Notes on a nanobody against a TfoX N-terminal domain-containing protein

The most distinctive residue of this site is a methionine in an exposed loop, with more methionines close by and a tryptophan on a neighboring strand. The target is a TfoX N-terminal domain-containing protein from Actinomycetota, and the sequence shown may be only one domain of it. The binder is a nanobody, a single antibody domain that makes most of its contacts through three loops, CDR1, CDR2 and CDR3. No binding was measured here: both the structures and the outcomes below were computed by a structure prediction model.

Target sequence: MDDPKAHYDEIADELVAENPEVQLGQMMGMPCIKAGGKMIAGIWEEEMVFKLPDEAVREQALALAGAHLFAPGKRGRAFKEWVQVPAAHMSEWPRFADEAVRLRSI

Starting nanobody: QVQLVEYGGGSVQAGGYLRLSCVASGSIDDIAAYGWYRQAPGKERELVASISSSGRTYYADSVKGRFTISRDNAKNTVYLQMNSLKPEDTAVYYCAAVDDFDFFSKYWGQGTQVTVSS

Predicted structure:
């Protein structure tokens, strides 16, 4: 079984190497990926979260079994453009990371 | 909606200790995590330690084993115990919080100066 955090780290490192505007960061200890100073992806409870402003791309992510809008707080409020993708679908993580970088300007 | 006020900064000799406090008020039931950041002159602000509403903690490598973050829910206060202080710890320390409404934005305190002399 692949380690979700290790897979995230590989994706994050590749994005930084390929994109000058991409940098790694943290939100209160949550590892994250930023483009132009704005968060576009991260890892939450061993699952990746992606900012996907484009509805068609977001629906593709949400179609994966167990994927859902990101809702990290106690009240369960979901962020409309952010999708949390389970580790069971970690083979899809690189694709959505690339989409999040591409879509950062929308 | 959330106000954070830091206390406890000051000057201390290397090897000494300080305890910082951050008192939170306002819509604090919605806060998902608190953190302590620091910013030295000419450097970027960096996360030092954080604590989630469930009690999970995180520490920067530079402070592990020396600093401890904790909370007192009855007082709505978050603490940073700083032991074995080094001149490199000199910075303005900021309390920060994130909430359920915009997890990727932070509320900030005004900051408190910590100065560690040789």

Residues are numbered sequentially along each chain, not by an antibody scheme. The methionine is target Met28. Around it lie Met27, Met30 and Trp44; to one side are acidic Glu45 and Glu46, and to the other Pro72, Gly73 and the basic Lys74, Arg75 and Arg77. In the starting model, binder Ala33, Tyr37, Ser50 and Val98 all met Met28, Asp30 paired with Arg75, and Phe103 and Phe104 covered nonpolar target side chains. Each variant below was made from the running best, which at first was the starting nanobody.

1. The first variant carried two CDR3 swaps, D100W and F101Y. Asp100 had rested on target Gly73 and hydrogen-bonded to the backbone of Lys74 and Arg75, while Phe101 lay against Arg77. Judged against the running best, D100W with F101Y conferred diminished predicted binding to the target. The model gave no reliable placement for either new side chain. Perhaps the large, uncharged Trp could not stand in for a small acid beside basic residues, but the two swaps were not separated. The starting nanobody was kept.

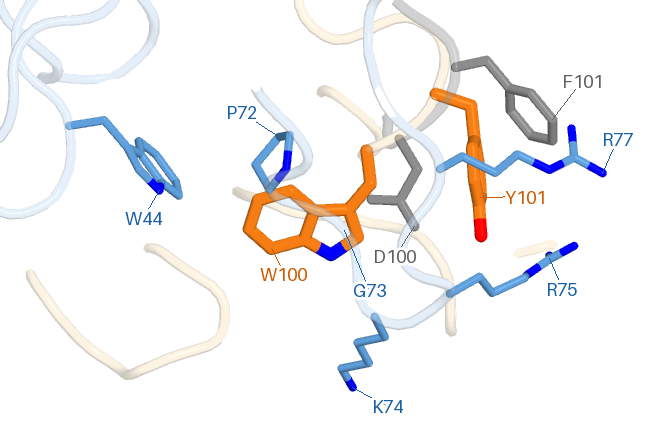
Close-up of D100W and F101Y, with the old side chains gray, the new ones orange, and target residues Trp44, Pro72, Gly73, Lys74, Arg75 and Arg77 blue. Each close-up shows one of several predicted models, with close polar atoms joined by dashes; only those that persist from model to model count as bonds in the text.

2. The next variant was a single CDR2 swap, S53Q. Ser53 had touched target Lys74. Seemingly, the S53Q variant's predicted affinity for the target, compared with that of the running best, was lower. Gln53 could not be placed with confidence, so the contacts do not explain the loss. The swap was dropped.

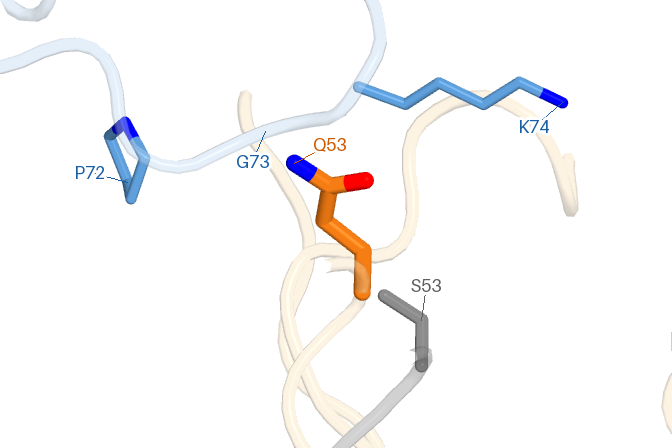
Close-up of S53Q near target residues Pro72, Gly73 and Lys74.

3. This variant joined G35D, at the end of CDR1, to V98M in CDR3. Gly35 had only skirted target Met28, whereas Val98 had packed against it. In this binder, G35D with V98M greatly reduced predicted binding. Neither new residue had a trustworthy position in the model. A charged Asp close to a nonpolar methionine is one plausible cost, though V98M may have contributed. Neither swap was kept.

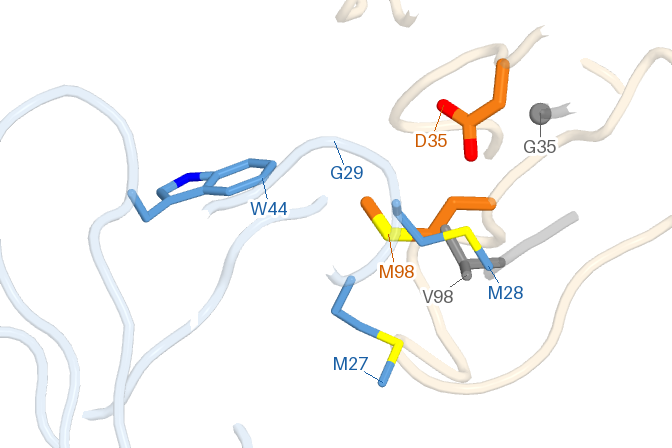
Close-up of G35D and V98M with target residues Met27, Met28, Gly29 and Trp44.

4. A single CDR1 swap followed, A33I. Ala33 had packed on target Met28. Judged against the running best, A33I conferred improved predicted binding to the target. Ile33 kept Met28 and added Trp44. Elsewhere, the backbone of Asp29 bonded to that of Arg75 and Ser54 gained a hydrogen bond to Glu45, while Phe103 gave up Trp44 and Pro72. The likely reason is that a larger nonpolar side chain covered more of the nonpolar surface. A33I was carried forward.

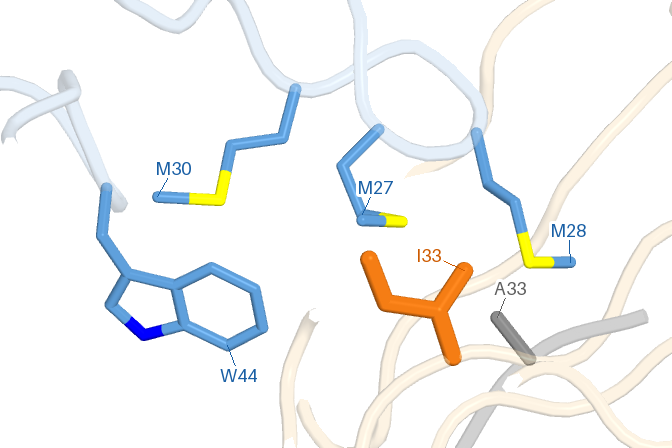
Close-up of A33I with target residues Met27, Met28, Met30 and Trp44.

5. Two swaps were then added, A32L in CDR1 and R56K in CDR2. Ala32 had touched target Pro72, and Arg56 had come only marginally near Glu45. Seemingly, the predicted affinity of the A32L and R56K variant for the target, compared with that of the running best, was about the same. Leu32 stayed on Pro72 and Lys56 made no lasting contact. Asp100 gained a salt bridge with Arg75, but the Asp29 backbone bond to Arg75 was lost. Both swaps were conservative, one nonpolar for nonpolar and one basic for basic, which may be why little changed. Neither was kept.

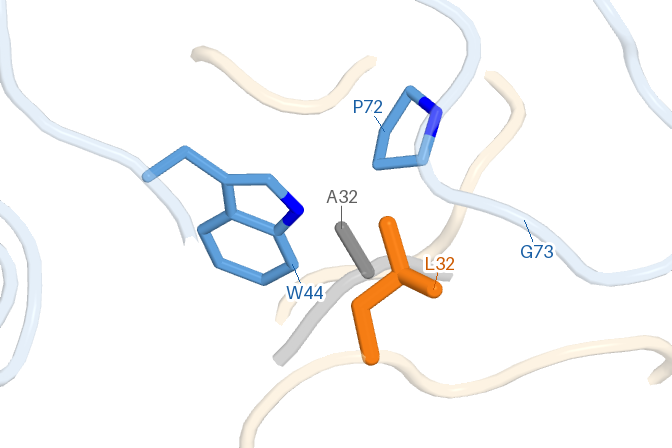
Close-up of A32L with target residues Trp44, Pro72 and Gly73.

6. The same stretch of CDR1 was changed again, with A32Y and I33V. Ala32 had touched target Pro72, and Ile33 had covered Met28 and Trp44. In this binder, A32Y with I33V did not appreciably alter predicted binding. Tyr32 spread over Met27, Trp44, Pro72 and Phe79, while Val33 held Met28 but let go of Trp44. The wider reach at 32 may have been offset by the smaller side chain at 33. The running best stayed as it was, with Ala32 and Ile33.

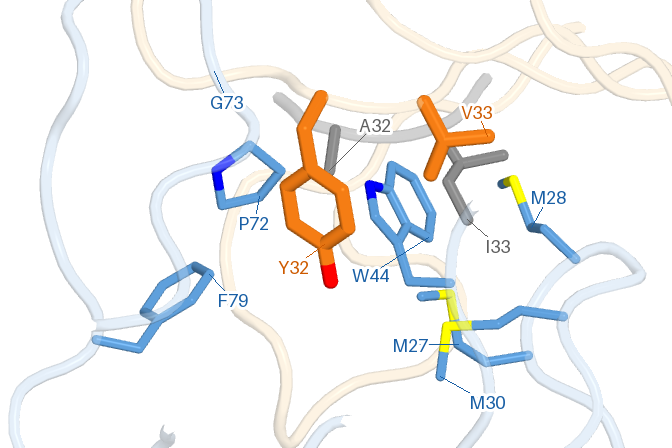
Close-up of A32Y and I33V with target residues Met27, Met28, Met30, Trp44, Pro72, Gly73 and Phe79.

7. Attention moved to CDR2, with S52T and R56Y. Ser52 had packed on target Trp44, and Arg56 had hardly met Glu45. Judged against the running best, S52T with R56Y conferred improved predicted binding to the target. Thr52 kept Trp44 and hydrogen-bonded to Glu45, Tyr56 lay over Glu45 and Glu46, and nearby Tyr58 gained Met30. The broad ring at 56 probably added contact that Arg had not supplied, although this variant alone could not divide the credit. Both swaps were carried forward.

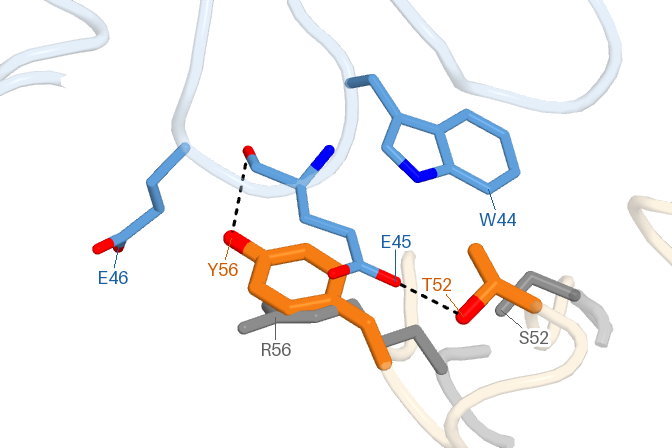
Close-up of S52T and R56Y with target residues Trp44, Glu45 and Glu46.

8. Two methionines were placed side by side in CDR1, A32M and I33M. Ala32 had touched target Pro72, and Ile33 had covered Met28 and Trp44. Seemingly, the predicted affinity of the A32M and I33M variant for the target, compared with that of the running best, was higher. Met32 now reached Trp44, Phe70, Pro72 and Phe79, and Met33 held the contacts of Ile33. Phe101 in CDR3 also gained Val49 and Trp82. A long nonpolar side chain at 32 likely suited this nonpolar surface, but the swaps were tested only together. Both were carried forward.

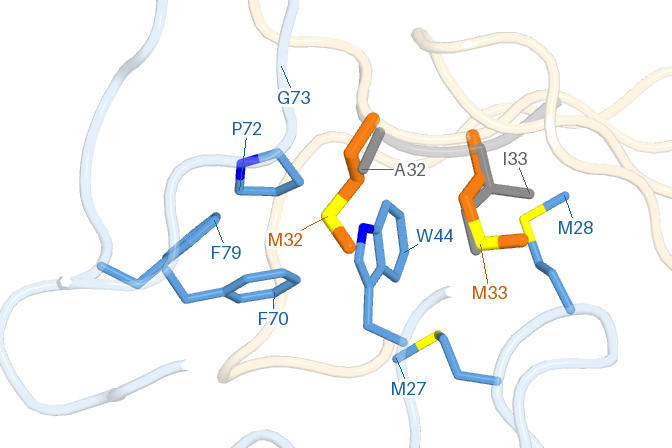
Close-up of A32M and I33M with target residues Met27, Met28, Trp44, Phe70, Pro72, Gly73 and Phe79.

9. Two CDR2 swaps came next, S50L and Y58H. Ser50 had packed on target Met28 and hydrogen-bonded to its backbone, and Tyr58 had packed on Gly29 and Met30. In this binder, S50L with Y58H greatly reduced predicted binding. Leu50 moved to Met30, His58 found no stable partner, and Phe101 lost Met30. Leu cannot make a side-chain hydrogen bond, so losing the one to Met28 is a reasonable explanation, with the loss of Tyr58 another possible part. Both swaps were dropped.

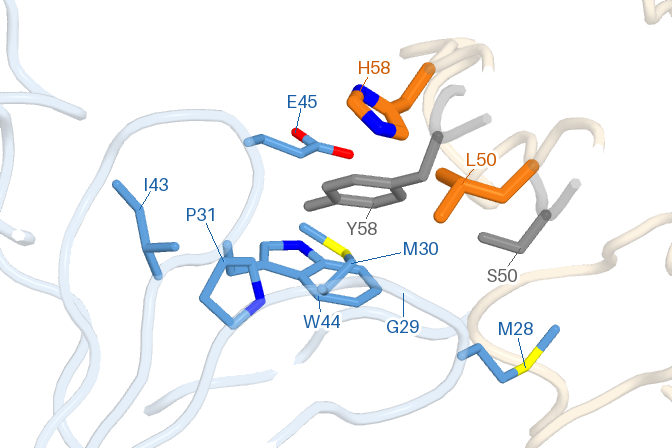
Close-up of S50L and Y58H with target residues Met28, Gly29, Met30, Pro31, Ile43, Trp44 and Glu45.

10. A single CDR2 swap followed, S54N. Ser54 had hydrogen-bonded to target Glu45. Judged against the running best, S54N conferred no appreciable change in predicted binding to the target. Asn54 kept the hydrogen bond and packed on Glu45 as well. Both residues are small and polar, which probably explains the tie. Ser54 was retained.

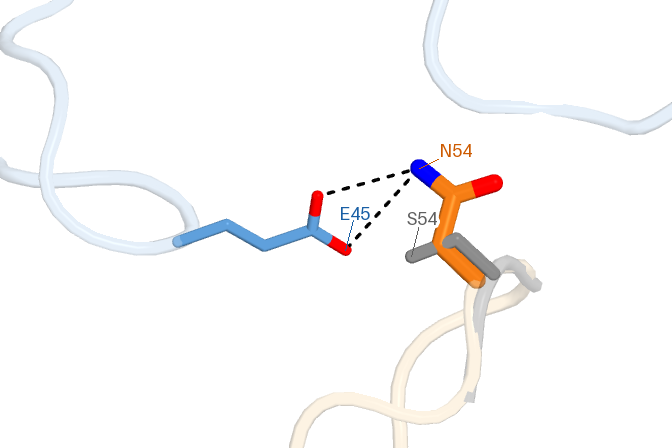
Close-up of S54N beside target residue Glu45.

11. CDR3 was tested with one swap, F101I. By now Phe101 was deeply engaged, covering target Met30, Met39, Val49, Phe70, Phe79 and Trp82. Seemingly, the F101I variant's predicted affinity for the target, compared with that of the running best, was lower. Ile101 packed only on Arg77, and the salt bridge between binder Asp30 and Arg77 disappeared. Ile is nonpolar but lacks an aromatic ring, and that is the likely shortfall. Phe101 was retained.

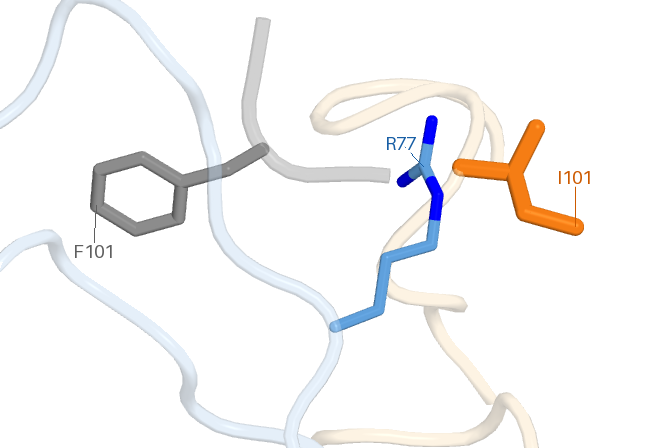
Close-up of F101I with the old binder laid onto the new pose and target residue Arg77 shown.

12. Three swaps were combined, M33L, S53Y and D100Y. Met33 had covered target Met28 and Trp44, Ser53 had hydrogen-bonded to the backbone of Pro72, and Asp100 had only brushed Met27 and Phe79. In this binder, the three together reduced predicted binding. Leu33 touched Met27, Met28, Met30 and Trp44; Tyr53 packed on Gly73 and Lys74; Tyr100 packed on Arg77, Ala78 and Phe79 and hydrogen-bonded to the backbone of Ala78. Asp99 lost its backbone hydrogen bond to Arg77. With so many contacts gained, the model's contacts do not clearly explain the decline. None of the three was kept.

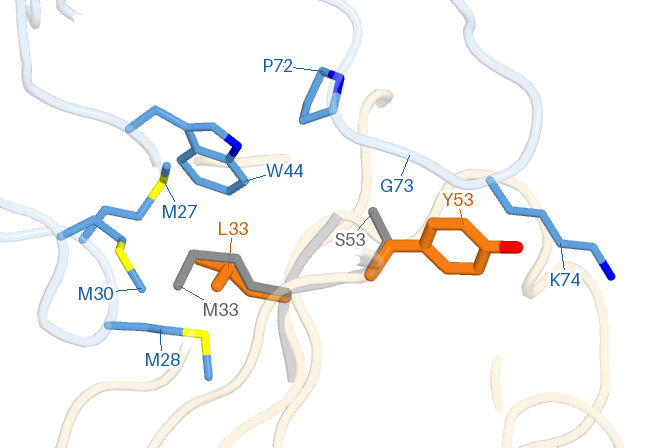
Close-up of M33L and S53Y with target residues Met27, Met28, Met30, Trp44, Pro72, Gly73 and Lys74.

13. One earlier CDR2 swap was reversed alone, T52S. Thr52 had packed on target Trp44 and Glu45 and hydrogen-bonded to Glu45. Judged against the running best, T52S conferred no appreciable change in predicted binding to the target. Ser52 kept Trp44 and the hydrogen bond, giving up only the packing on Glu45. The hydroxyl group common to both residues probably matters more than the extra methyl of Thr. Thr52 stayed in place.

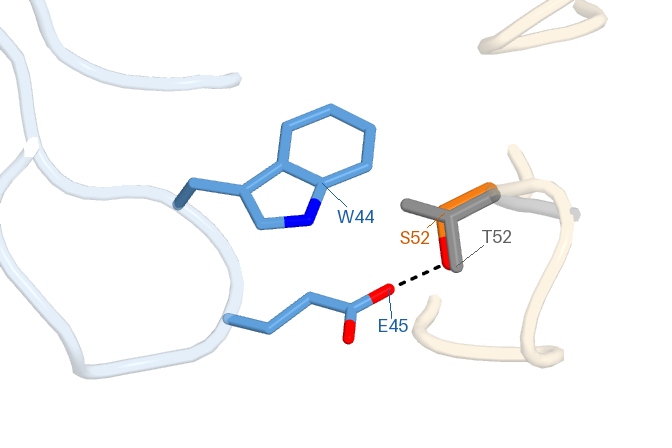
Close-up of T52S with target residues Trp44 and Glu45.

14. Another triple followed, Y56G and Y58W in CDR2 with D99S in CDR3. Tyr56 had covered target Glu45 and Glu46, Tyr58 had packed on Gly29 and Met30, and the backbone of Asp99 had hydrogen-bonded to Arg77. Seemingly, this variant's predicted affinity for the target, compared with that of the running best, was lower. Gly56 made no stable contact, Trp58 kept only Gly29, and Ser99 just grazed Phe79. Gly has no side chain with which to cover the two glutamates, a probable part of the loss. All three swaps were dropped.

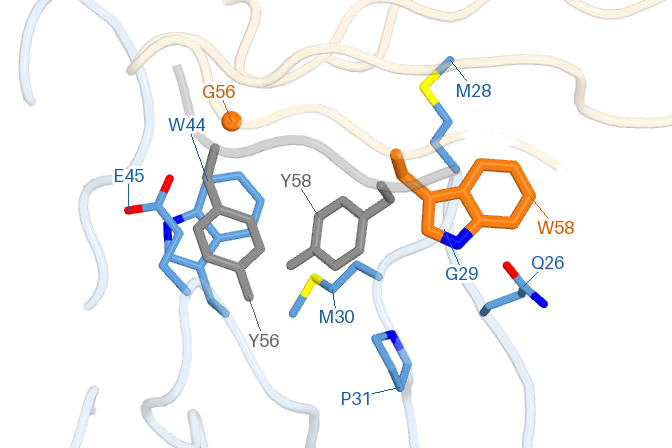
Close-up of Y56G and Y58W with target residues Gln26, Met28, Gly29, Met30, Pro31, Trp44 and Glu45.

15. Position 56 was changed again, Y56N, together with A96F at the base of CDR3. Tyr56 had covered target Glu45 and Glu46, and Ala96 had only edged up to Met28. In this binder, Y56N with A96F greatly reduced predicted binding. No dependable position emerged for either residue. Asn lacks the ring of Tyr, and Phe is far bulkier than Ala; either change could have been responsible. The running best was unchanged.

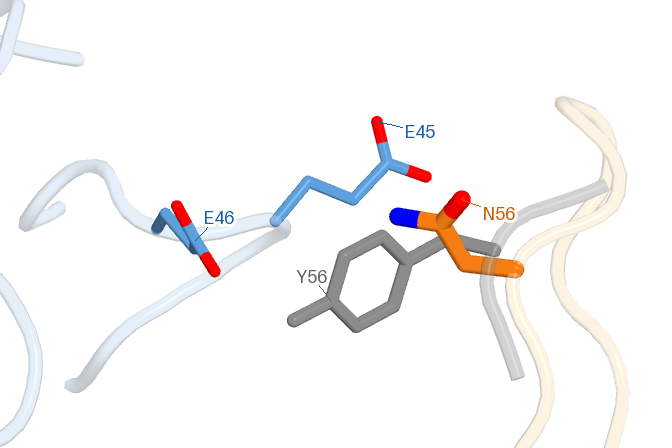
Close-up of Y56N with target residues Glu45 and Glu46.

16. This variant combined I31S in CDR1 with V98M and F101L in CDR3. Ile31 had sat at the margin of target Gly73 and Lys74, Val98 had packed on Met28, and Phe101 had filled the nonpolar patch from Met30 to Trp82. Judged against the running best, the three together conferred greatly diminished predicted binding to the target. The new side chains could not be located reliably. Losing the aromatic ring at 101 may have contributed, though the other swaps were not ruled out. None was kept.

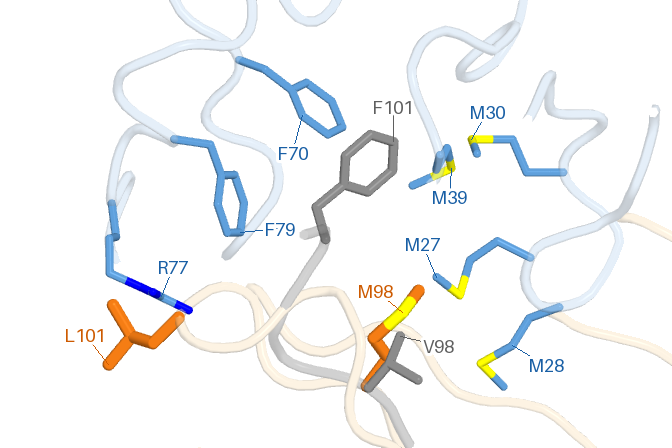
Close-up of V98M and F101L, the variant laid onto the earlier design's pose, with target residues Met27, Met28, Met30, Met39, Phe70, Arg77 and Phe79.

17. Next came D30T in CDR1 with F101Y in CDR3. Asp30 had formed salt bridges with target Arg75 and Arg77, and Phe101 had filled the nonpolar patch. Seemingly, the predicted affinity of the D30T and F101Y variant for the target, compared with that of the running best, was about the same. Thr30 packed on Arg75, and Tyr101 shifted to Arg75 and Arg77, with a hydrogen bond to Arg75. Asp100 formed a new salt bridge with Arg75, which may have made up for the charge lost at 30. Asp30 and Phe101 were retained.

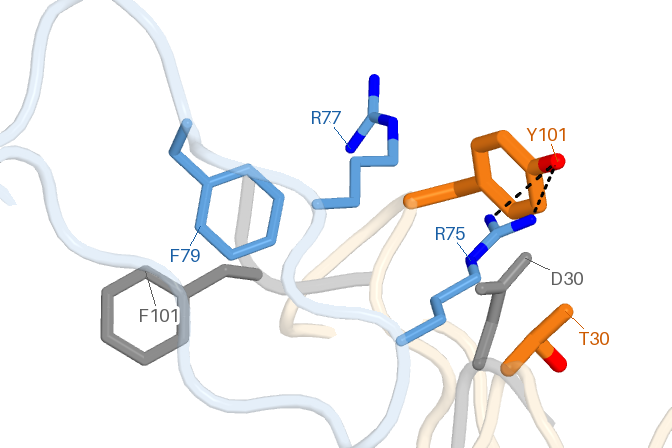
Close-up of D30T and F101Y with the old binder laid onto the new pose and target residues Arg75, Arg77 and Phe79 shown.

18. The last variant joined Y34R in CDR1, S53Y in CDR2 and A96P in CDR3. Tyr34 and Ala96 had each come only loosely near target Met28, and Ser53 had hydrogen-bonded to the backbone of Pro72. In this binder, the three together boosted predicted binding. Tyr53 packed on Gly73 and Lys74, while Arg34 and Pro96 remained at the fringe of Met28. The larger contact surface of Tyr53 is a plausible source of the gain, but no variant isolated it. All three swaps were carried forward.

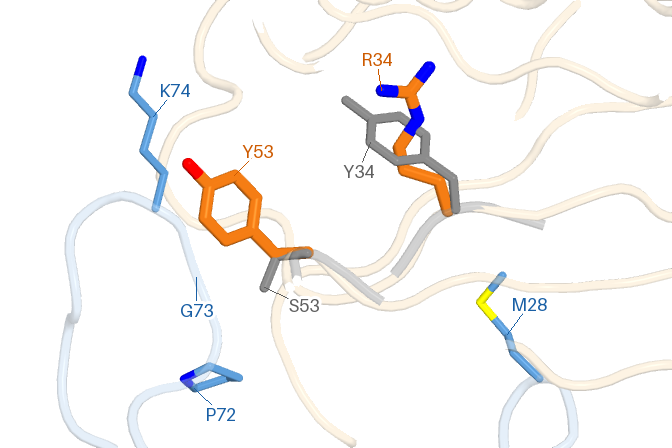
Close-up of Y34R and S53Y with target residues Met28, Pro72, Gly73 and Lys74.

This last variant was the overall best, and its predicted binding was far better than that of the starting nanobody. It differs from the start by A32M, A33M, Y34R, S52T, S53Y, R56Y and A96P.

Final nanobody: QVQLVEYGGGSVQAGGYLRLSCVASGSIDDIMMRGWYRQAPGKERELVASITYSGYTYYADSVKGRFTISRDNAKNTVYLQMNSLKPEDTAVYYCPAVDDFDFFSKYWGQGTQVTVSS

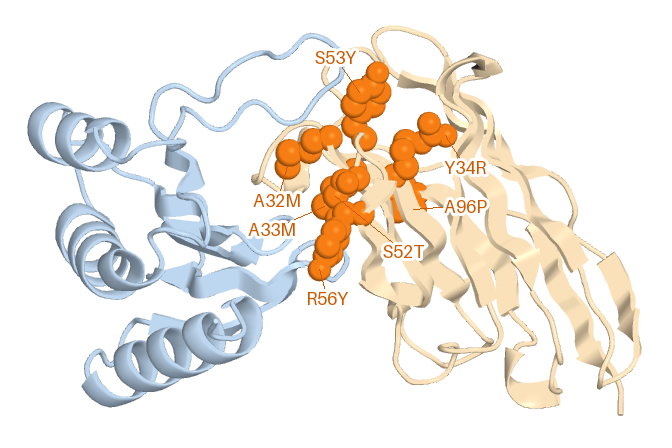
The whole final complex, with the target pale blue, the binder pale orange, and the side chains that differ from the start shown as orange spheres.

What this target wants from a binder, as far as the predictions go, is nonpolar cover in the middle and matched polar or charged groups at the edges. Over Met28 and Trp44, they favor a sizable nonpolar side chain at binder position 33: Ile clearly improved on Ala, and Met served well alongside Met32. At 32, Met was in a winning pair, while Leu and Tyr were in pairs that changed little.

Phe101 belongs in the patch formed by Met30, Met39, Val49, Phe70, Phe79 and Trp82. Ile alone weakened predicted binding there, and Leu was part of a much weaker combination. Tyr was tolerated beside D30T but not beside D100W, so an aromatic ring seems the safer choice.

Toward Glu45 and Glu46, the predictions favor Tyr56, with Gly and Asn appearing only in losing combinations. Small polar residues suit 52 and 54, where Ser and Thr, or Ser and Asn, were nearly interchangeable. Ser50, bonded to the backbone of Met28, and Tyr58 are best left alone, since every variant that changed either one lost ground.

Toward Lys74, Arg75 and Arg77, an acid is a sensible partner. Asp30 fills that role in the final model, and Asp100 appeared able to take it over. At 53, Gln alone was unfavorable, while Tyr appeared in one losing and one winning combination, so its benefit remains tentative.

The changes to avoid are a charge at 35, Met at 98 and Phe at 96, all close to Met28. Each came only in combinations predicted to be far weaker, so these are cautions, not proven rules.